The target is the chaperone NapD from Simiduia, or possibly one domain of it.

Target sequence: MATSRIEPAHHIASLVIQFKAEHRTALHHFIDNFTGAEIGVEENSKMVILITSESQQTIVDFIDQVQLRTGVLSANLVYHFSEAETSTQGAQHETA

Starting minibinder: SDFLISILKSIRKALKEGGEIFKDQVDELDKELKKMSSDDVDEDELFYALARFYPLYEYIRRNQ

Computed backbone of the complex, before any changes:
Amino acid sequence: MATSRIEPAHHIASLVIQFKAEHRTALHHFIDNFTGAEIGVEENSKMVILITSESQQTIVDFIDQVQLRTGVLSANLVYHFSEAETSTQGAQHETA
Amino acid sequence: SDFLISILKSIRKALKEGGEIFKDQVDELDKELKKMSSDDVDEDELFYALARFYPLYEYIRRNQ
């Protein structure tokens, strides 16, 4: 396997979303169709979303879109880590 | 909730079993779990803790 000196950047983010129960199904459909996003834990109309992507813009796009959805009460970024893109030790956002 | 706390405990166990490279994360999670041993656990704090540590937990699960 040929190894490139430049690896693709990896962005890992998590969010906590609060939502109205009656909009749960539509919200699930949106997340299920958003490439790189997945539901990690859900209870009591709150959920943790995990986003992995090659671009920070994907995380921004998800947040912008989900915040505008009907029934989403809040969407808060909790964790964001970017590897290889900074070429430095330690993610500066490792702690929230 | 007991469900959310049990998930945090599972994450802690996975991080400990992952080795010393996760020592700082285990220490932080221990601090969070001690706060949640009190009678007055805030669900929002549970979700924020889950969000902080879930990405690493998922990484470990996928590589085992």
């Amino acid at each position: 396997m040929a190894t490139s000196r430049i690896e693709p950047a990896h962005h890992i983010a998590s969010l906590v979303i609060q939502f109205k129960a009656e909009h749960r199904t539509a919200l699930h459909h949106f997340i299920d169709n958003f490439t790189g996003a997945e539901i990690g834990v859900e209870e009591n109309s709150k959920m943790v979303i995990l986003i992995t992507s090659e671009s920070q813009q994907t995380i921004v796009d998800f947040i912008d879109q989900v915040q505008l959805r009907t029934g989403v009460l809040s969407a808060n970024l909790v964790y964001h880590f970017s590897e290889a893109e900074t070429s430095t030790q330690g993610a500066q956002h490792e702690t929230a | 909730s007991d469900f959310l706390i049990s998930i945090l405990k599972s994450i802690r166990k996975a991080l400990k079993e992952g080795g010393e490279i996760f020592k700082d994360q285990v220490d932080e999670l221990d601090k969070e779990l001690k706060k949640m041993s009190s009678d007055d656990v805030d669900e929002d704090e549970l979700f924020y803790a889950l969000a902080r540590f879930y990405p690493l937990y998922e990484y470990i699960r996928r590589n085992q």

All structures and effects described here come from computation, and none was measured by experiment.

Problem: In the starting binder, our baseline, F3 and L4 of helix 1 touch target E43, while F47 of helix 3 lies against target V16, E43, K46, M47 and V48. Is F3->L + L4->M + F47->Y predicted to improve on the baseline?

Solution: No, it is a large step backward, and the mutant cannot be placed reliably on the target. The tyrosine hydroxyl may suit this largely nonpolar patch poorly, but any of the three mutations could be responsible.

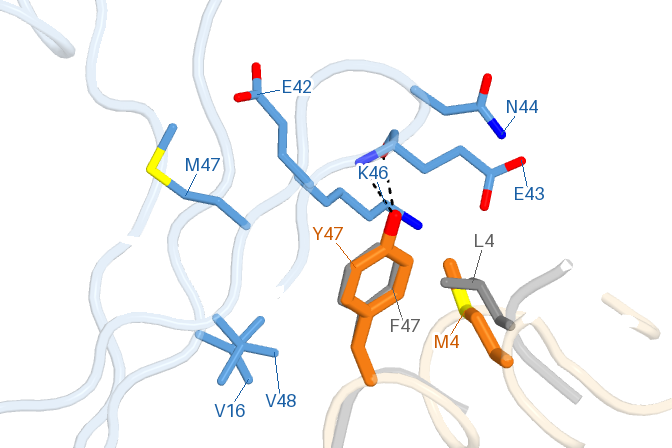
F47->Y and L4->M near target V16, E43, K46 and V48, with old side chains gray, new ones orange and target residues blue. Throughout, dashed lines are the polar contacts of just the one model drawn; the text follows the consensus of the predictions, so the two can differ.

Problem: Binder F47 sits among target V16, E43, K46, M47 and V48. Indicate whether F47->W alone raises, lowers or preserves predicted binding.

Solution: It raises it, and this mutant becomes the baseline. W47 keeps those neighbors and adds target E42, while binder R52 meets target Y79. Binder E43 loses a hydrogen bond to target N44 but escapes the like charge of target E43. The broader ring probably covers the valines and the carbon portions of the charged side chains more fully.

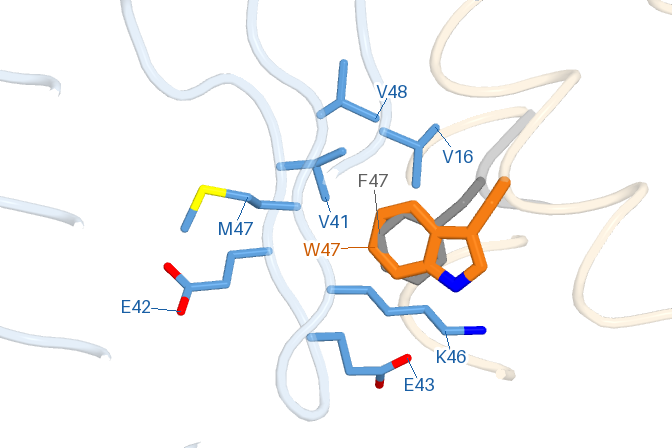
F47->W among target V16, E42, E43, K46 and V48.

Problem: Binder W47 now spans target V16, E42, E43, K46, M47 and V48. How would W47->D change the modelled engagement with the target?

Solution: It weakens engagement greatly, leaving no dependable binding arrangement. Aspartate is short and costly to take out of water, and it would probably bring negative charge near the target's glutamates. The baseline keeps W47.

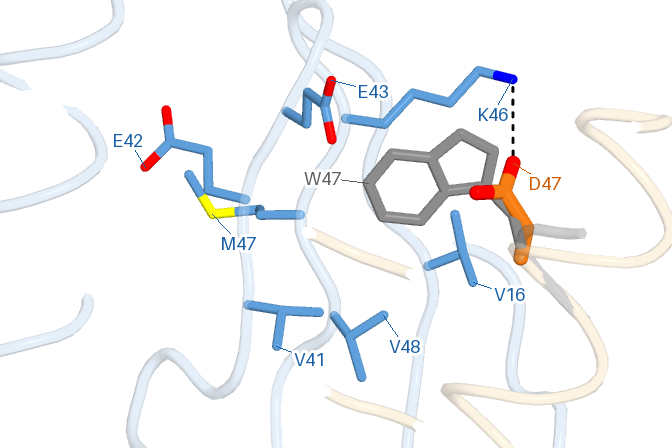
W47->D beside target V16, E42, E43 and K46.

Problem: Binder I7 in helix 1 grazes target V41, I21 in a loop has no lasting target contact, and Y54 in helix 3 rests on target G40 and V48. What is the predicted effect of I7->T + I21->R + Y54->A on binding?

Solution: Strongly negative. Neither T7 nor R21 holds a contact, and A54 only brushes target L50. Losing the ring is a plausible cause, since glycine leaves room that a large side chain can fill, but the mutations are not separated here.

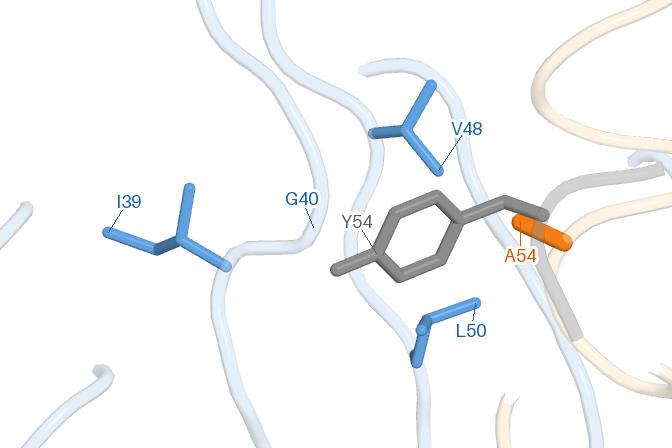
Y54->A near target G40, V48 and L50.

Problem: Binder Y54 covers target G40 and V48, and one turn along helix 3, E58 touches target L50 near the like-charged target E38. Is Y54->A + E58->A expected to hold the target more firmly than the baseline does?

Solution: No, less firmly. A54 skims target V48 and L50, and A58 hardly reaches that leucine. Any relief from charge repulsion appears too small to pay for the lost packing.

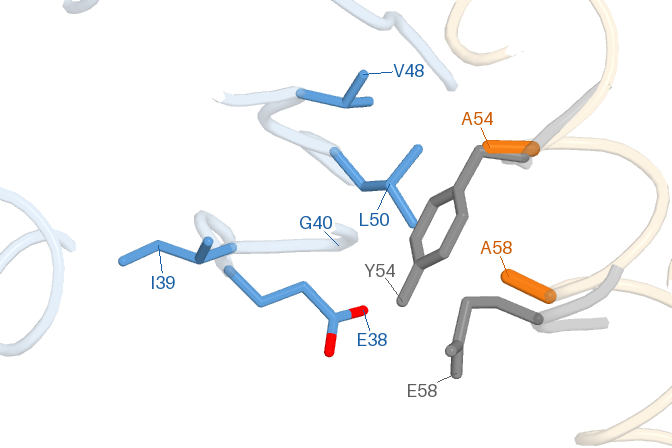
Y54->A and E58->A near target E38, G40, V48 and L50.

Problem: Take binder Y54 by itself, with its ring over target G40 and V48. Is Y54->A predicted to be an improvement?

Solution: No, it is a step backward. The methyl group makes only glancing contact with target V48 and L50. With nothing else mutated, this shows that the tyrosine contributes, most likely by covering a surface that alanine cannot span.

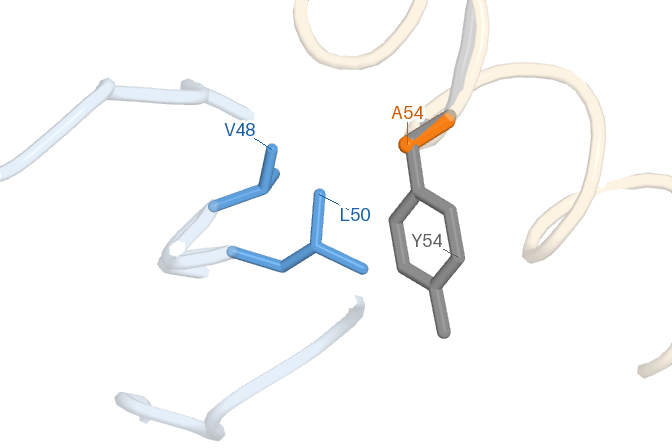
Y54->A near target V48 and L50, with the old binder overlaid on the new pose.

Problem: Along helix 3, binder W47 fills the patch around target V16, Y54 covers target G40 and V48, and P55 meets target I12, S14, L50 and Y79. Indicate whether W47->L + Y54->V + P55->Y raises, lowers or preserves predicted binding.

Solution: It lowers it sharply. L47 retains only target K46, and V54 grazes target S14 and V48. Y55 reaches target I12, Y79 and F81, and binder Y48 gains contacts with target V16 and N76, but these apparently cannot replace two large rings.

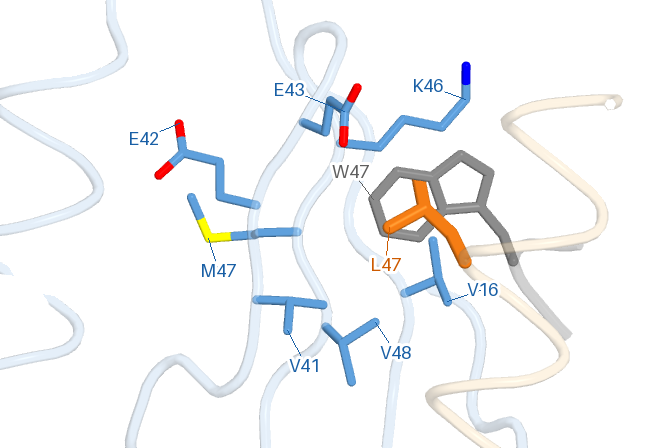
W47->L among target V16, E43, K46 and V48.

Problem: Binder W47 and Y54 flank target V48, the first also touching target V16 and the second target G40. How would W47->N + Y54->S change the modelled engagement?

Solution: It weakens engagement severely, and no trustworthy complex emerges. Small polar side chains probably bury too little of this nonpolar surface to hold helix 3 in place.

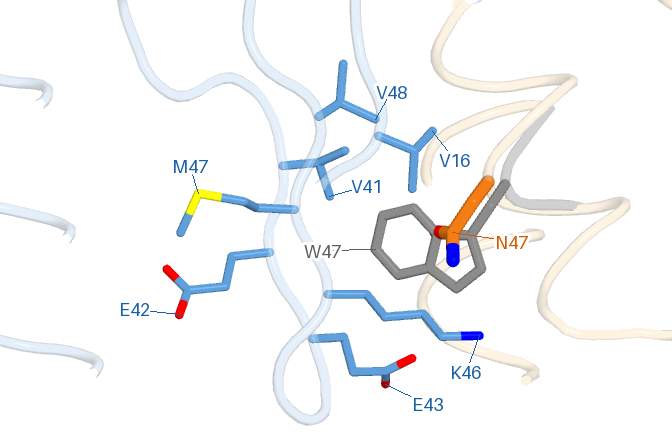
W47->N near target V16, K46 and V48, with the mutant overlaid on the earlier design's pose.

Problem: Binder F3 touches target V41 and E43, and W47 covers the area from target V16 to K46 and V48. What is the predicted effect of F3->L + W47->I?

Solution: Negative. L3 loses its hold on the target, and I47 keeps only target V16, E43 and K46. Binder Y48 gains target V16 and N76, while the E43 residues of both chains draw close again. Both replacements are hydrophobic, so size and shape probably matter too, though their shares are unknown.

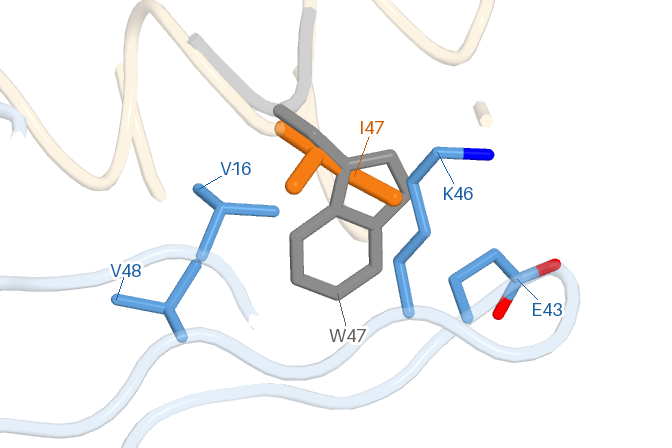
W47->I near target V16, E43, K46 and V48, with the old binder overlaid on the new pose.

Problem: Neither binder I11 in helix 1 nor K34 in helix 2 has a persistent target contact. Is I11->Y + K34->D expected to hold the target more firmly?

Solution: Yes, more firmly, and both mutations join the baseline. Y11 just reaches target V41, D34 stays off the interface, and binder L50 now leans on target V41. Better enclosure of that valine may help, but the contacts explain little and neither mutation can claim the gain alone.

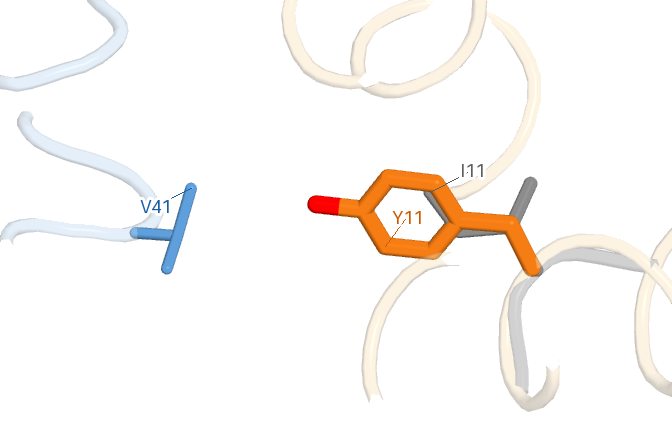
Y11 replacing I11 near target V41, with the old binder overlaid on the new pose.

Problem: Binder F22 lies in a loop without steady target contact, Y54 now covers target G40, V48 and L50, and E58 touches target L50 near E38. Is F22->T + Y54->S + E58->D predicted to improve on the baseline?

Solution: No, it is a major step backward. T22 remains uninvolved, S54 keeps only target L50, and D58 preserves both that leucine contact and the repulsion. The missing ring is the likeliest culprit, although losing F22 could also disturb the binder's fold.

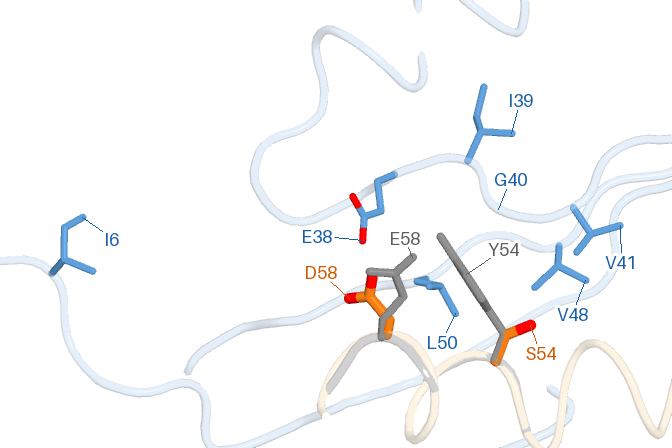
Y54->S and E58->D near target E38, G40, V48 and L50.

Problem: Binder E58 lies against target L50, with its negative charge close to target E38. Indicate whether E58->Q raises, lowers or preserves predicted binding.

Solution: It roughly preserves it, so the baseline keeps E58. Q58 still touches target L50 and trades the repulsion for a hydrogen bond to target E38. That sounds favorable, but water may screen the charges and compete for the bond, leaving little difference.

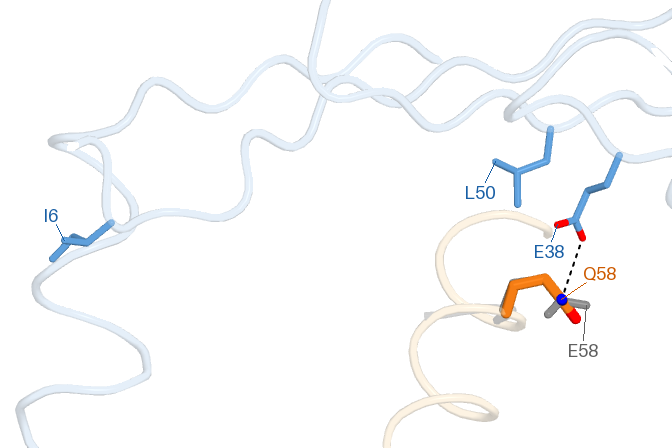
E58->Q beside target E38 and L50.

Problem: Binder I21 makes no regular target contact from its loop, while binder L50 in helix 3 presses on target V41. How would I21->R + L50->A change the modelled engagement?

Solution: It weakens engagement markedly. R21 finds no partner, A50 only grazes target V48, and binder L4 loses target E43. The leucine may both cover the valine and support helix 1, but a cost from R21 cannot be excluded.

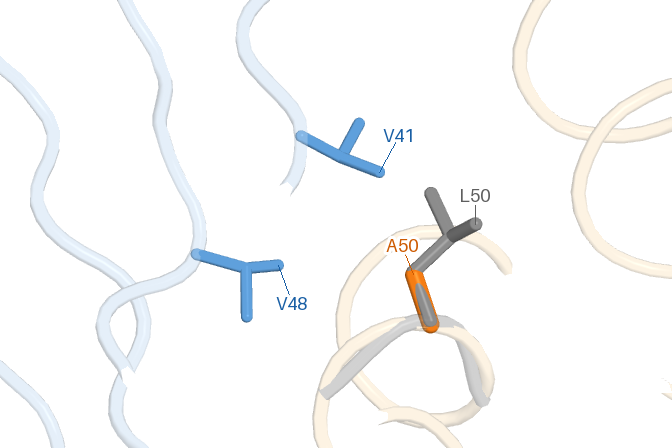
Binder L50->A near target V41 and V48.

Problem: In helix 1, binder I7 lightly touches target V41, while A14 and K16 have no stable target contact. What is the predicted effect of I7->T + A14->M + K16->A?

Solution: Positive, and all three enter the baseline. T7 settles against target V41, binder F3 also contacts that valine, and binder S1 hydrogen-bonds to target E43. M14 and A16 stay off the interface. Helix 1 may be better seated, though the credit cannot be divided. I7->T also appeared in a much poorer mutant, a reminder that a combination says little about each member.

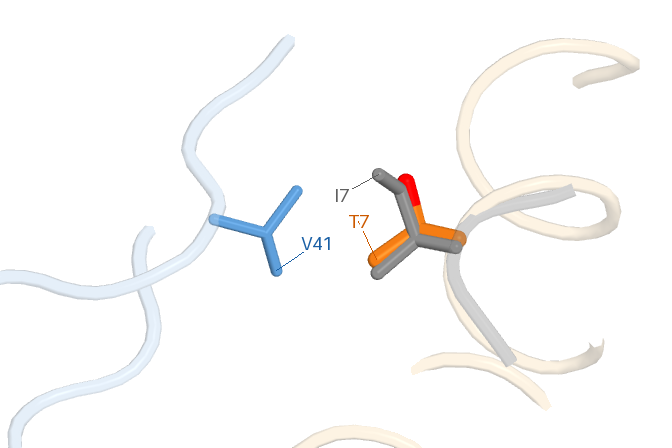
I7->T beside target V41.

Problem: Binder Y54 covers target G40, V48 and L50, and P55 fits against target S14, L50 and Y79. Is Y54->R + P55->M expected to hold the target more firmly?

Solution: No, far less firmly. R54 keeps target G40 and V48 and forms a salt bridge with target E38, but binder R62 loses its own bridge to that glutamate. M55 trades target S14 for I12 and F81, and binder W47 loses target V41. The salt bridge seems merely to change hands, while the flexible side chains may fit less snugly.

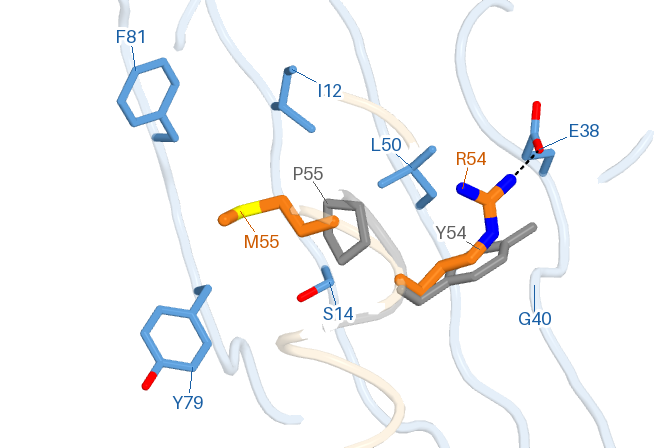
P55->M and Y54->R near target I12, E38, G40, L50 and Y79.

Problem: At the binder's N-terminus, S1 hydrogen-bonds to target E43, and L4 lies against the same residue. Is S1->Q + L4->I predicted to be an improvement?

Solution: No, it is a long step backward. Neither new residue stays in contact, and binder T7 and L50 both lose target V41. The original pair probably helps position helix 1, so small changes here may spread along the interface.

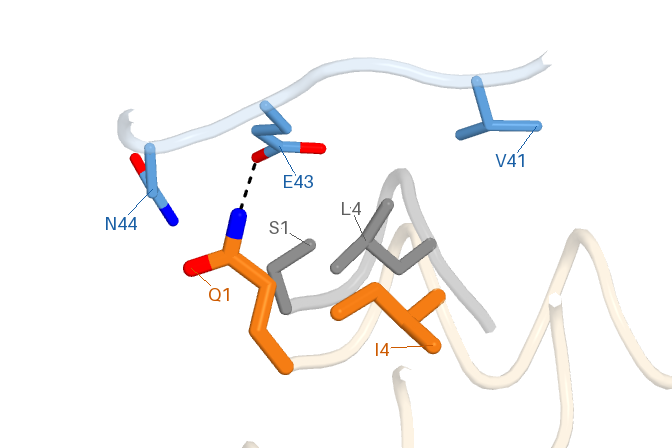
L4->I and S1->Q near target V41, E43 and N44.

Problem: Binder L4 touches target E43, and P55 nestles among target S14, L50 and Y79. Indicate whether L4->Y + P55->N raises, lowers or preserves predicted binding.

Solution: It lowers it substantially. Y4 keeps target E43, and N55 retains the proline's neighbors while hydrogen-bonding to the backbone of target I12 and Y79. However, binder S1 loses its hydrogen bond, and binder T7 and L50 leave target V41. The new bonds may not offset that loosening, which either mutation could cause.

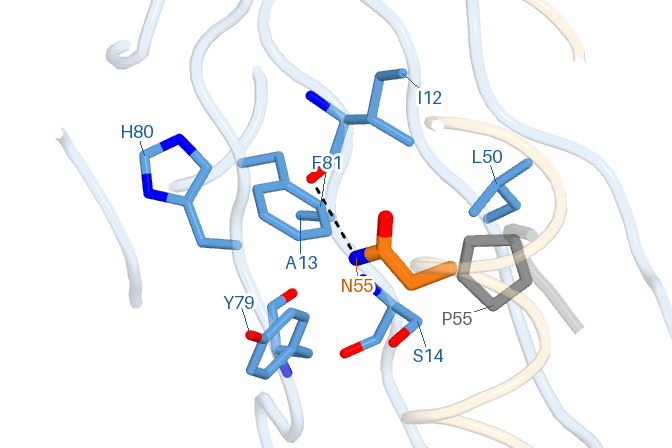
P55->N among target I12, S14, L50 and Y79.

Problem: Binder K13 in helix 1 and F53 in helix 3 have no consistent target contact, whereas Y54 covers target G40, V48 and L50. How would K13->A + F53->Y + Y54->A change the modelled engagement?

Solution: It weakens engagement greatly. A13 and Y53 gain no partners, and A54 keeps only target L50. Binder Y59 picks up target I12 and E83, but the neighboring ring at 53 evidently does not stand in for Y54.

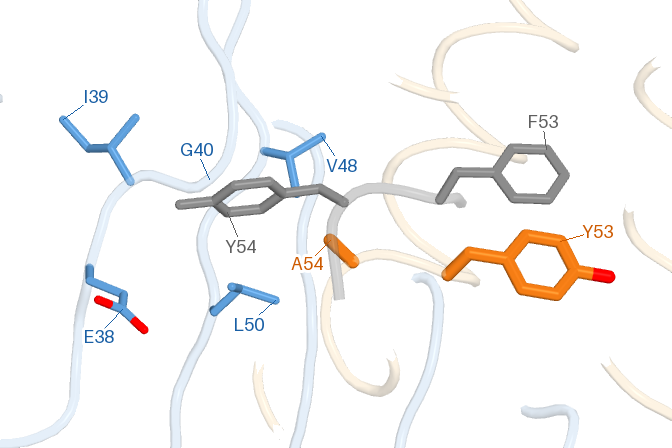
Y54->A and F53->Y near target G40, V48 and L50.

The best design carries I7->T + I11->Y + A14->M + K16->A + K34->D + F47->W. It is predicted to bind far better than the starting design, with a confidently modelled interface.

Final sequence: SDFLISTLKSYRKMLAEGGEIFKDQVDELDKELDKMSSDDVDEDELWYALARFYPLYEYIRRNQ

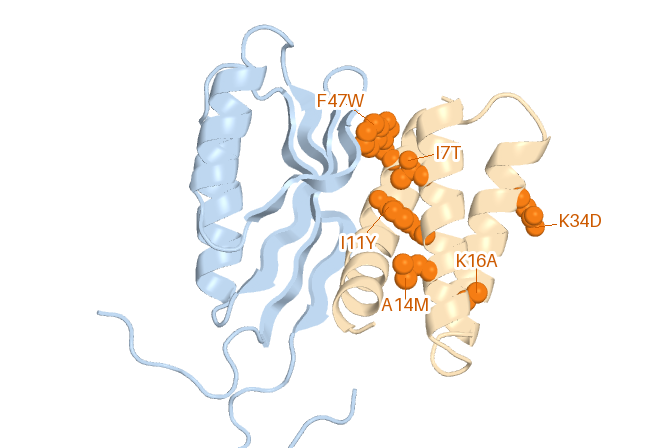
The whole final complex, with the target pale blue, the binder pale orange and side chains that differ from the start as orange spheres.

The predictions favor a binder that lays helix 3 across the target's strands, with tryptophan at 47 over target V16, V41, K46 and V48, and tyrosine at 54 over target G40, V48 and L50. These two positions have the clearest support from single mutations. Around them, the model retains a small A51, whose backbone hydrogen-bonds to target S14, a compact P55, and Y48 and R52 against target V78 and Y79.

The predictions also favor surrounding target V41 with binder F3, T7 and L50, and keeping S1 and L4 against target E43, although that evidence comes from combined mutations. Binder R62 pairs with target E38, and position 58 accepts glutamate or glutamine about equally. What they disfavor is shrinking or charging the rings at 47 and 54, or gaining a hydrogen bond or salt bridge at the expense of existing packing.